# Shaping a nanobody against a Leptospira YCII-related protein

The starting design is a 121-residue nanobody (VHH), modelled against a YCII-related domain-containing protein from Leptospira. The target sequence may cover just one domain.

Target: MMKKYLFLSVGFEKPTQEIMQAWGKWFSSIKDRLADSGGHFAIGREVTRKGTIQLPLDLNSITGYIIVNAENMDQAEEIARNCPIITSLKIFEIMSAKG

Starting nanobody: QVQLVESGGGSVQAGGSLRLSCAASGVTGYLYEMGWFRQAPGKQREFVAAIYLWFGYTYYADSVKGRFTITRDNAKNTMYLQMDSLKPEDTAVYYCNAEEQKTPDLEEDYWGQGTQVTVSS

Predicted structure:
């Protein structure tokens, strides 16, 4: 049974042509698994009970998202293995509604 | 293969605006960059603007900065060029360009047929 996994890219460096091409190669290698190729984030804010915080754009920031189809977390991790990450790639299983 | 179809060209007076569109079809790999080039009579084709699709970064030739804006429709493989404050020097045939990563080891680059932009003084 296929499940959806959210990938959150972590880390920002101003992209070079080399970095962007490496991401293109990775996307092409996993195209059949993509549910949503997602995108890079622009500005971010965090709304809390005490107020709103401007999110930074640095090496520890969440910088983009992708959604893939995979049978389990091990397969999702396999899909992520060659991603040309800056800092890391966080992987979350998206819980589905019960059938 | 990828086909690029431009539209939106035409004639305007100096100071006017036009919006070009470029629709991509037949994509089997991953389009990572789209852009615009132009060629005036008797001149070499020159770069105008580009956008990197997942990253969203845009680049412009110095001659068009502040006047032209490249954007894309996130739901479609369609790119736009908003051209404001047009000058007679912007008169050219405008070509859409796209770069496809077809497989991890194969890149291909595609061109549209071009659309004429004429700016009269």
């Amino acid at each position: 049974m296929m499940k959806k996994y959210l990938f959150l890219s972590v880390g920002f460096e101003k992209p070079t042509q080399e970095i962007m091409q490496a991401w293109g190669k990775w996307f092409s290698s996993i195209k059949d698994r993509l549910a949503d190729s997602g995108g890079h984030f622009a500005i971010g804010r965090e709304v809390t009970r005490k107020g709103t915080i401007q999110l930074p754009l640095d090496l520890n920031s969440i910088t983009g998202y992708i959604i893939v189809n995979a049978e389990n977390m091990d397969q999702a991790e396999e899909i992520a293995r060659n991603c040309p990450i800056i800092t890391s790639l966080k992987i979350f299983e998206i819980m589905s509604a019960k059938g | 293969q990828v086909q690029l179809v431009e539209s939106g060209g035409g004639s305007v007076q100096a100071g006017g605006s036009l919006r070009l569109s470029c629709a991509a079809s037949g994509v089997t790999g991953y389009l990572y960059e789209m852009g615009w080039f132009r060629q005036a009579p008797g001149k070499q084709r020159e770069f105008v603007a580009a956008i990197y699709l997942w990253f969203g970064y845009t680049y412009y030739a110095d001659s068009v900065k502040g006047r032209f804006t490249i954007t894309r429709d996130n739901a479609k493989n369609t790119m736009y060029l908003q051209m404001d404050s047009l000058k007679p020097e912007d008169t050219a045939v405008y070509y859409c360009n796209a770069e496809e990563q077809k497989t991890p080891d194969l890149e291909e680059d595609y061109w549209g047929q071009g659309t004429q932009v004429t700016v009269s003084s």

Numbering runs sequentially along each chain and follows no antibody scheme. The nanobody sits against a target helix and neighbouring loops. Its CDR2 places Trp54 among target Trp23, Phe27, Gly38, Gly39, His40, Gly64 and Ile66, with Phe55 alongside. Tyr30 of CDR1 and Gln101 and Pro104 of CDR3 rest on the helix, while the nanobody's Glu107 hydrogen-bonds to target Gln21.

All structures and binding outcomes here are computational estimates, and none has been measured. Every swap is in the nanobody, and each variant is built on and compared with the best design so far.

## 1. G29D/W54Q

Problem: Gly29 in CDR1 grazes target Lys31. Trp54 in CDR2 fills the pocket around target Trp23, Phe27 and Ile66 and hydrogen-bonds to the backbone of Ser37 and His40. What do aspartate and glutamine do here?

Solution: The variant ranks worse and has no reliable pose. Glutamine probably fills this largely nonpolar pocket poorly, though Asp29 may contribute.

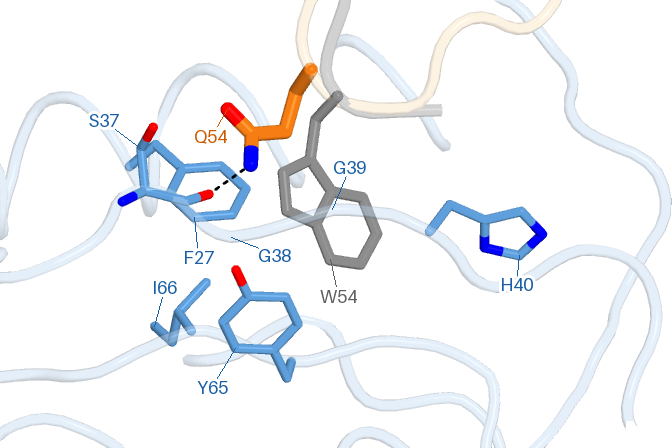
W54Q is shown near target Phe27, His40 and Ile66, with the old side chain gray, the new one orange and target residues blue. In every panel, a dashed line is a polar contact in that particular model; the text follows the consensus of the predictions, so the two can differ.

## 2. W54Y/G56N/E99R

Problem: Trp54 occupies that same pocket, while Gly56 in CDR2 and Glu99 in CDR3 have no steady hold on the target. How does this combination fare?

Solution: It is predicted to be advantageous, and all three swaps carry forward. Tyr54 retains most of the packing and the backbone bond to target His40, but loses Gly64 and the Ser37 bond. Asn56 stays clear, and Arg99 brushes target Gln17. A smaller aromatic ring evidently fits, but no single swap can take the credit.

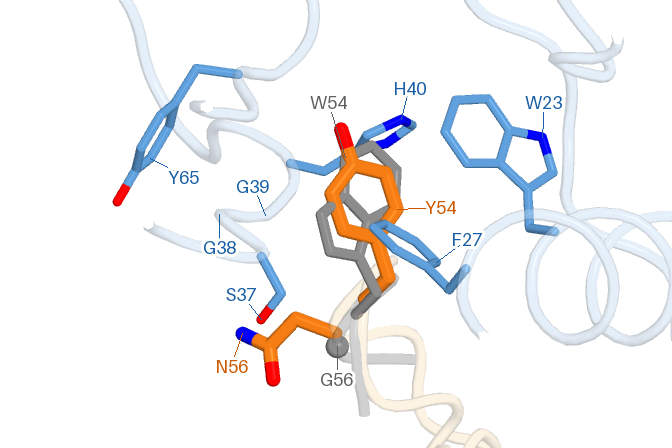
W54Y and G56N are shown with target Trp23, Phe27 and His40.

## 3. F55N

Problem: Phe55 in CDR2 nestles against target Pro15, Ile19, Met20, Trp23 and His40. Can asparagine take its place?

Solution: The predicted effect is strongly negative, with no dependable pose. This lone swap shows that position 55 matters, probably because a small polar amide cannot cover the hydrophobic patch as a phenyl ring does.

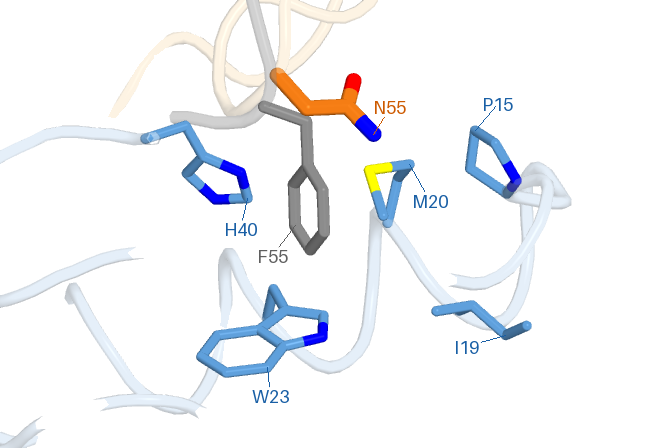
F55N is shown beside target Pro15, Met20 and Trp23.

## 4. P104W

Problem: Pro104 in CDR3 leans on Ser29 of the target helix. What happens with tryptophan?

Solution: The variant ranks worse, and its placement is uncertain. The bulky ring may crowd the helix, or the loop may need proline's rigidity.

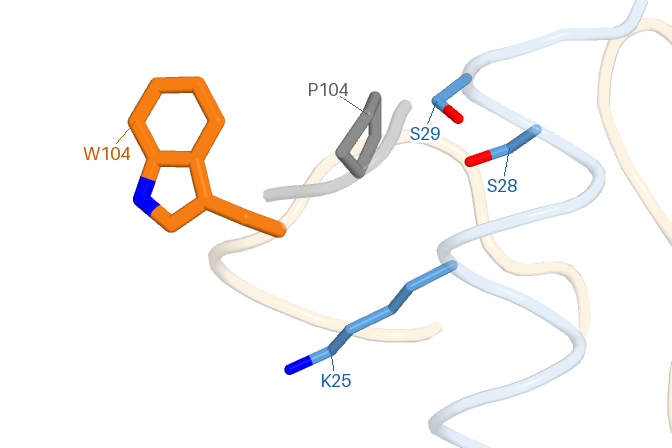
P104W, laid onto the earlier design's pose, is shown near target Lys25, Ser28 and Ser29.

## 5. Y30H/F55I/K102Y

Problem: Tyr30 in CDR1 covers target Gly24 and Phe27, Phe55 holds the patch around target Met20, and Lys102 in CDR3 skims target Ser28. What follows when all three change?

Solution: The swaps are predicted to be very damaging, and no convincing pose emerges. Branched isoleucine may be a poor substitute for the flat ring at 55, although the other swaps could share the blame.

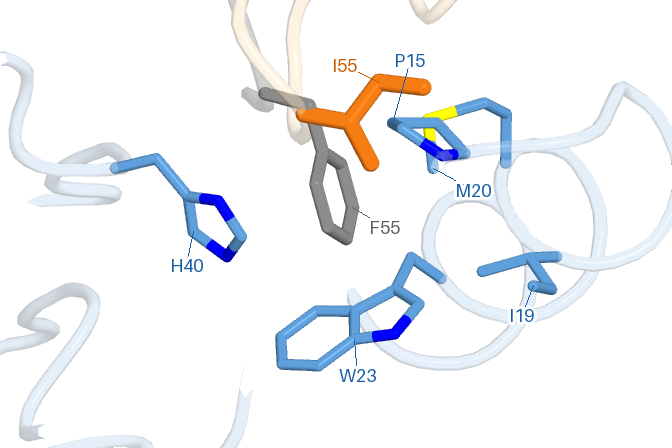
F55I, laid onto the earlier design's pose, is shown with target Pro15, Met20 and Trp23.

## 6. Y30M/Y32L/P104N

Problem: In CDR1, Tyr30 lies on target Gly24 and Phe27, and Tyr32 on target Gln21. Pro104 meets target Ser29. Do methionine, leucine and asparagine suit these places?

Solution: The variant ranks far worse and cannot be placed with confidence. Glycine leaves an open spot on the target helix, which Tyr30's ring may cover better than methionine. The other swaps prevent a firm conclusion.

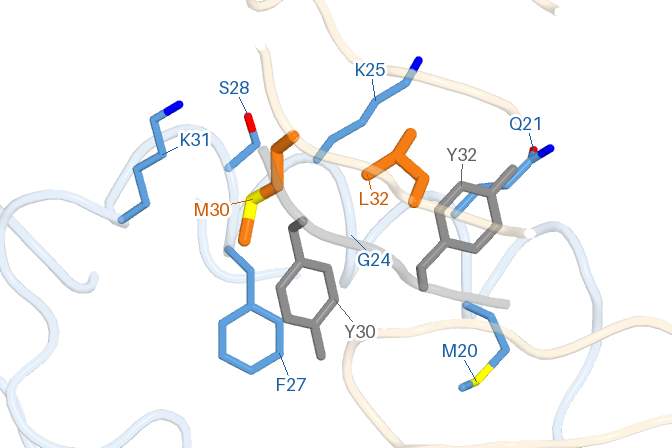
Y30M and Y32L are shown against target Gln21, Gly24 and Phe27.

## 7. Y30K/Y54W/T103A

Problem: Tyr30 contacts target Gly24 and Phe27, Tyr54 sits in the pocket by target Trp23, and Thr103 in CDR3 grazes target Ser28. How do lysine, tryptophan and alanine compare?

Solution: The predicted effect is strongly negative, and the pose is unresolved. Trp54 fits in the starting design, so suspicion falls more on Lys30, which would bring charge to a nonpolar spot. That swap is not isolated, however.

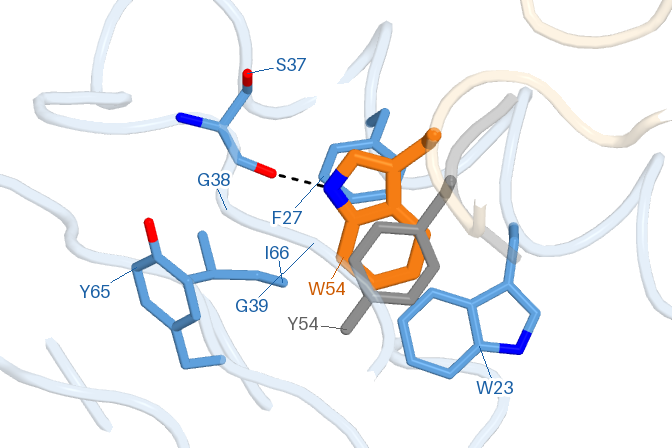
Y54W is shown among target Trp23, Phe27 and Ile66.

## 8. Y32V/Y52E

Problem: Tyr32 rests on target Gln21, and Tyr52 in CDR2 on target Met20. What comes of replacing both rings?

Solution: The pair is predicted to be tolerated, ranking about the same, and is not kept. Val32 just reaches target Gly24, and Glu52 still packs against Met20. The nanobody's Tyr57 gains target Lys14, while Glu107 loses its bond to target Gln21. Neither ring seems essential here.

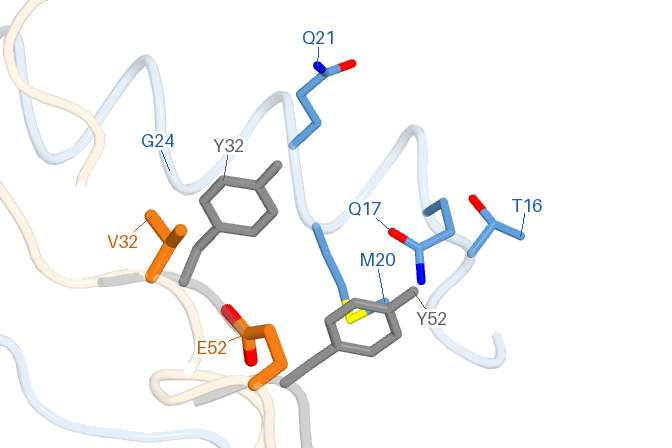
Y52E and Y32V are shown near target Met20, Gln21 and Gly24.

## 9. Q101F

Problem: Gln101 in CDR3 lies across Gly24, Lys25 and Ser28 of the target helix. What does phenylalanine do there?

Solution: The variant ranks better and becomes the best design so far. Phe101 packs against target Gln21, Gly24 and Lys25, and its backbone hydrogen-bonds to Ser28. Tyr32 gains a bond to target Gln21 and contact with Gly24, and Pro104 reaches target Lys25. The ring probably lies over the glycine, between the nonpolar stems of the neighbouring side chains.

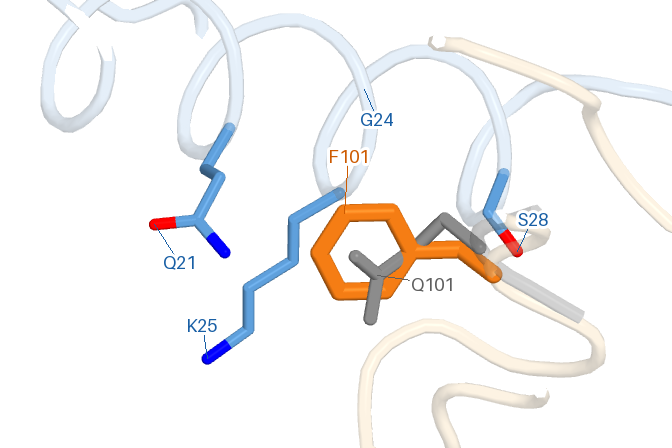
Q101F is shown with target Gln21, Gly24, Lys25 and Ser28.

## 10. G29L/Y32P/F101L

Problem: Gly29 brushes target Lys31, Tyr32 engages target Gln21 and Gly24, and Phe101 spans the helix beside it. Can two leucines and a proline serve instead?

Solution: They are predicted to be highly damaging, leaving no trustworthy pose. Valine is tolerated at 32, but proline may distort CDR1. Leucine may also restrict the loop at 29 or cover less helix at 101.

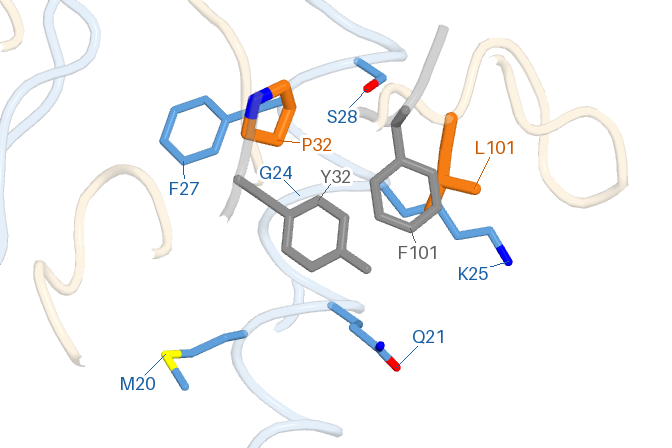
F101L and Y32P are shown beside target Gln21, Gly24 and Lys25.

## 11. Y52R/F101D

Problem: Tyr52 touches target Met20, and Phe101 covers target Gln21, Gly24 and Lys25. What happens when both become charged?

Solution: The variant ranks far worse, with no settled pose. Aspartate might pair with target Lys25, but it probably gives up valuable packing and is costly to bury. Arg52 could also be responsible.

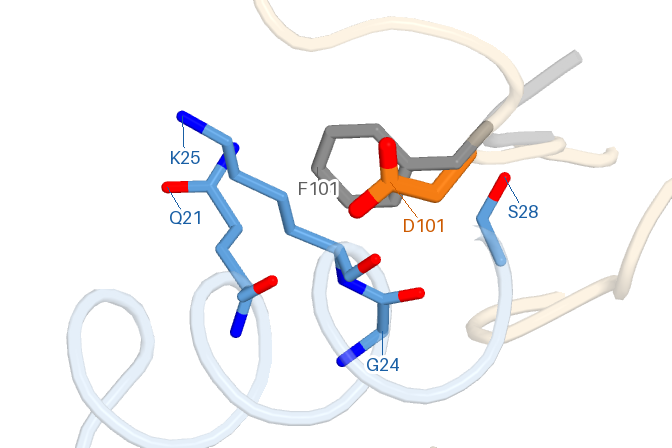
F101D, laid onto the earlier design's pose, is shown near target Gly24, Lys25 and Ser28.

## 12. E107T

Problem: Glu107 in CDR3 now only skims target Gln21. Does threonine make a difference?

Solution: The predicted effect is neutral, and Glu107 stays. Thr107 makes no lasting contact, and Tyr32 loses its bond to target Gln21 and its packing on Gly24. These contacts appear dispensable.

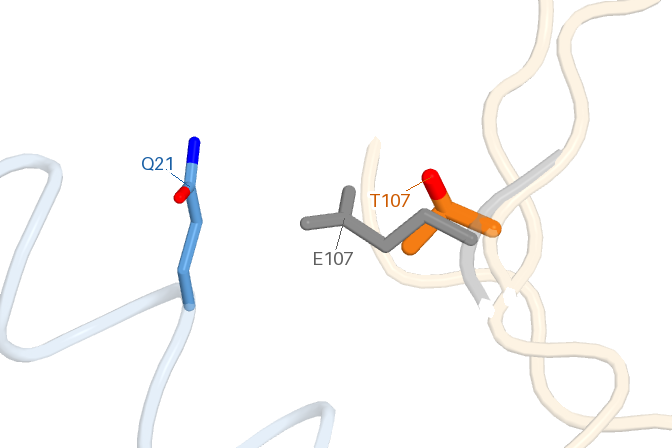
E107T is shown with target Gln21.

## 13. E33K/N56G

Problem: Neither Glu33 in CDR1 nor Asn56 in CDR2 touches the target consistently. What do a charge reversal and a return to glycine bring?

Solution: The pair is predicted to be advantageous, and both swaps are kept. Lys33 grazes target Gln17, and Gly56 stays clear. Tyr32 loses its bond to target Gln21, and the nanobody's Asp105 loses a salt bridge to target Lys25. The contacts do not explain the gain.

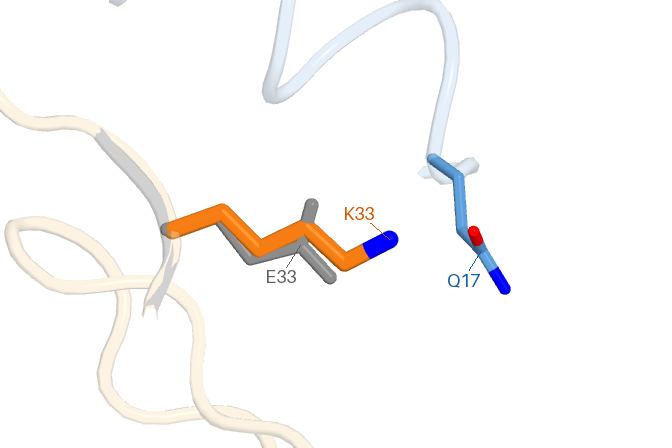
E33K is shown near target Gln17.

## 14. F55V/Y57V

Problem: Phe55 contacts target Pro15, Met20, Trp23 and His40, while Tyr57 in CDR2 shares Pro15 and Met20. Is valine enough at both positions?

Solution: The variant ranks far worse. Val57 keeps both partners, but Val55 loses target Pro15 and Trp23. Pro104 leaves target Ser28, and Asp105 regains its salt bridge. Underfilling at 55 is the likeliest cause, suggesting that hydrophobicity alone is insufficient.

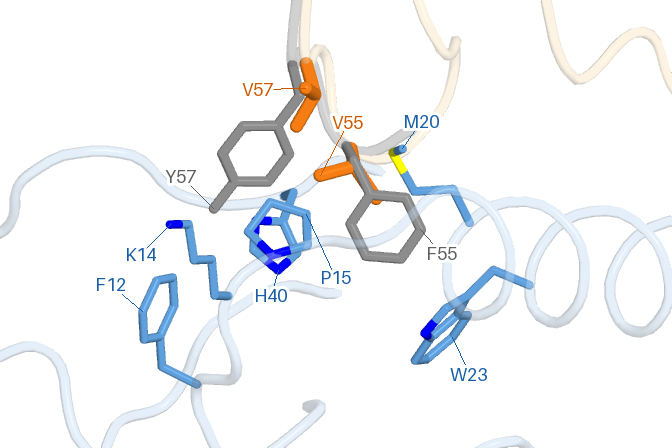
F55V and Y57V are shown with target Pro15, Met20, Trp23 and His40.

## 15. G56N/K102P

Problem: Gly56 has no steady target partner, and Lys102 lightly touches target Ser28. How do asparagine and proline fare?

Solution: The predicted effect is strongly negative, and no reliable pose is found. Earlier leading designs carry Asn56, so Pro102 is the stronger suspect, perhaps because it reshapes CDR3 beside Phe101.

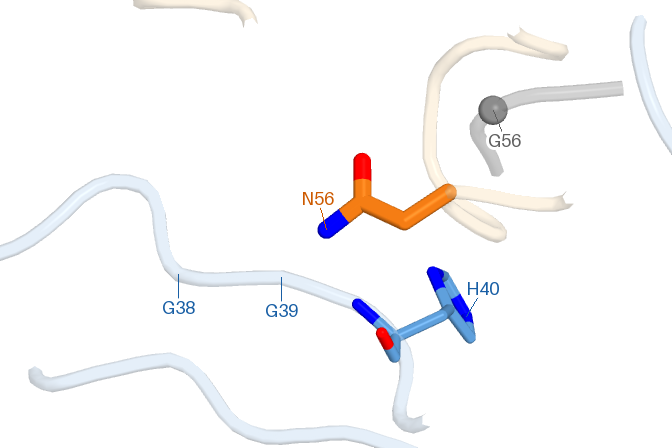
G56N is shown near target Gly38, Gly39 and His40.

## 16. F55R/T103H/P104E

Problem: Phe55 covers the Met20 patch of the target, Thr103 brushes target Ser28, and Pro104 rests on target Lys25, Ser28 and Ser29. What do three polar replacements do?

Solution: The variant ranks far worse. Arg55 keeps target His40 and hydrogen-bonds to Thr63, but abandons Pro15, Met20 and Trp23. His103 still grazes target Ser28, which Glu104 no longer reaches. Tyr54 shifts toward target Met20 and loses its bond to Gly39, while Thr58 and Tyr59 pick up target Lys14. The new polar contacts probably cannot repay the lost hydrophobic packing.

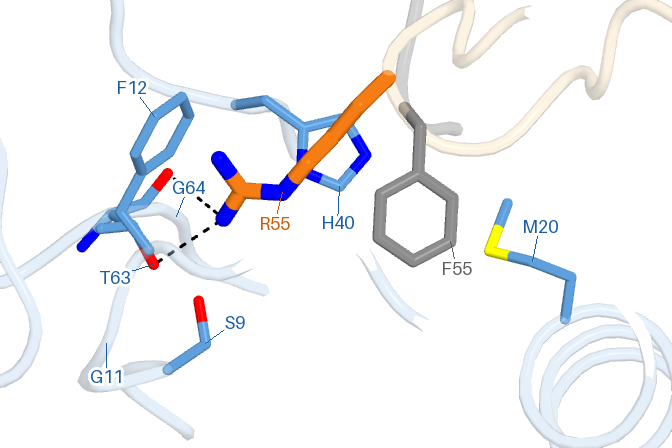
F55R is shown with target Met20, His40 and Thr63.

## 17. R99E/F101Q/K102P

Problem: Arg99 has no steady target contact, Phe101 covers the target helix from Gln21 to Ser28, and Lys102 skims Ser28. What happens when 99 and 101 revert and 102 becomes proline?

Solution: The combination is predicted to be very damaging. Glu99 stays clear, Gln101 only hydrogen-bonds to target Ser28, and Pro102 takes over target Gln21, Gly24 and Lys25. Tyr54 loses its bonds to the target backbone at Gly39 and Tyr65. CDR3 seems to shift, with proline a poor stand-in for the ring, though the causes cannot be separated.

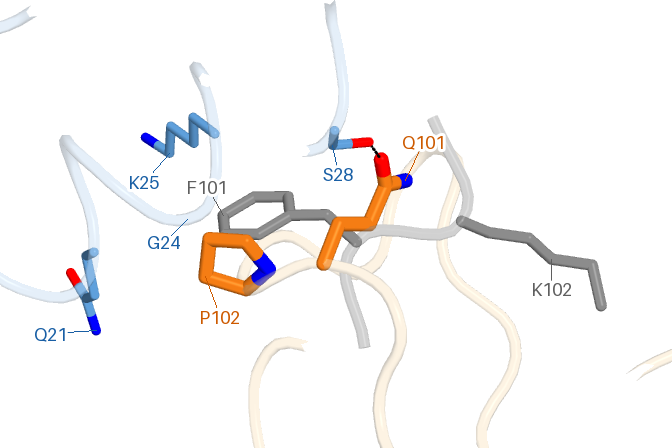
F101Q and K102P are shown against target Gln21, Gly24, Lys25 and Ser28.

## The best design and what the target favors

Variant 13 is the best overall. It differs from the start by E33K/W54Y/E99R/Q101F, ranks far better, and has a confidently predicted interface.

Final nanobody: QVQLVESGGGSVQAGGSLRLSCAASGVTGYLYKMGWFRQAPGKQREFVAAIYLYFGYTYYADSVKGRFTITRDNAKNTMYLQMDSLKPEDTAVYYCNAREFKTPDLEEDYWGQGTQVTVSS

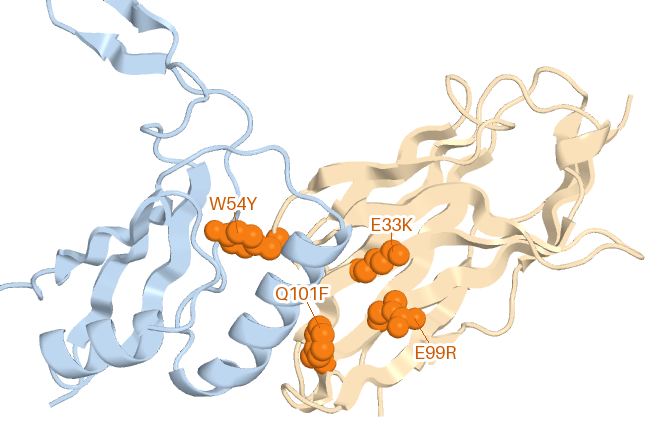
The final complex is shown with the target pale blue, the nanobody pale orange and the side chains that differ from the start as orange spheres.

The predictions favor aromatic side chains at the heart of this interface. Tyr54 fills the pocket formed by target Trp23, Phe27 and Ile66 and hydrogen-bonds to the backbone of Gly39, His40 and Tyr65. Phe55 covers target Pro15, Met20 and Trp23, and Phe101 lies on the helix over target Gly24. Single swaps support both phenylalanines, and also Pro104 over tryptophan. Tyr30 looks worth keeping, though it only ever changes alongside other residues.

Positions 32, 52 and 107 appear more forgiving, but not every replacement is safe. Lys33 and Arg99 arrive in improved variants, without proof that their charge helps.

The predictions argue against small or polar residues at 55 and, less directly, against glutamine at 54, aspartate at 101 and proline at 32 or 102. Above all, they favor keeping the target's nonpolar patches covered by rings over trading that packing for hydrogen bonds or salt bridges.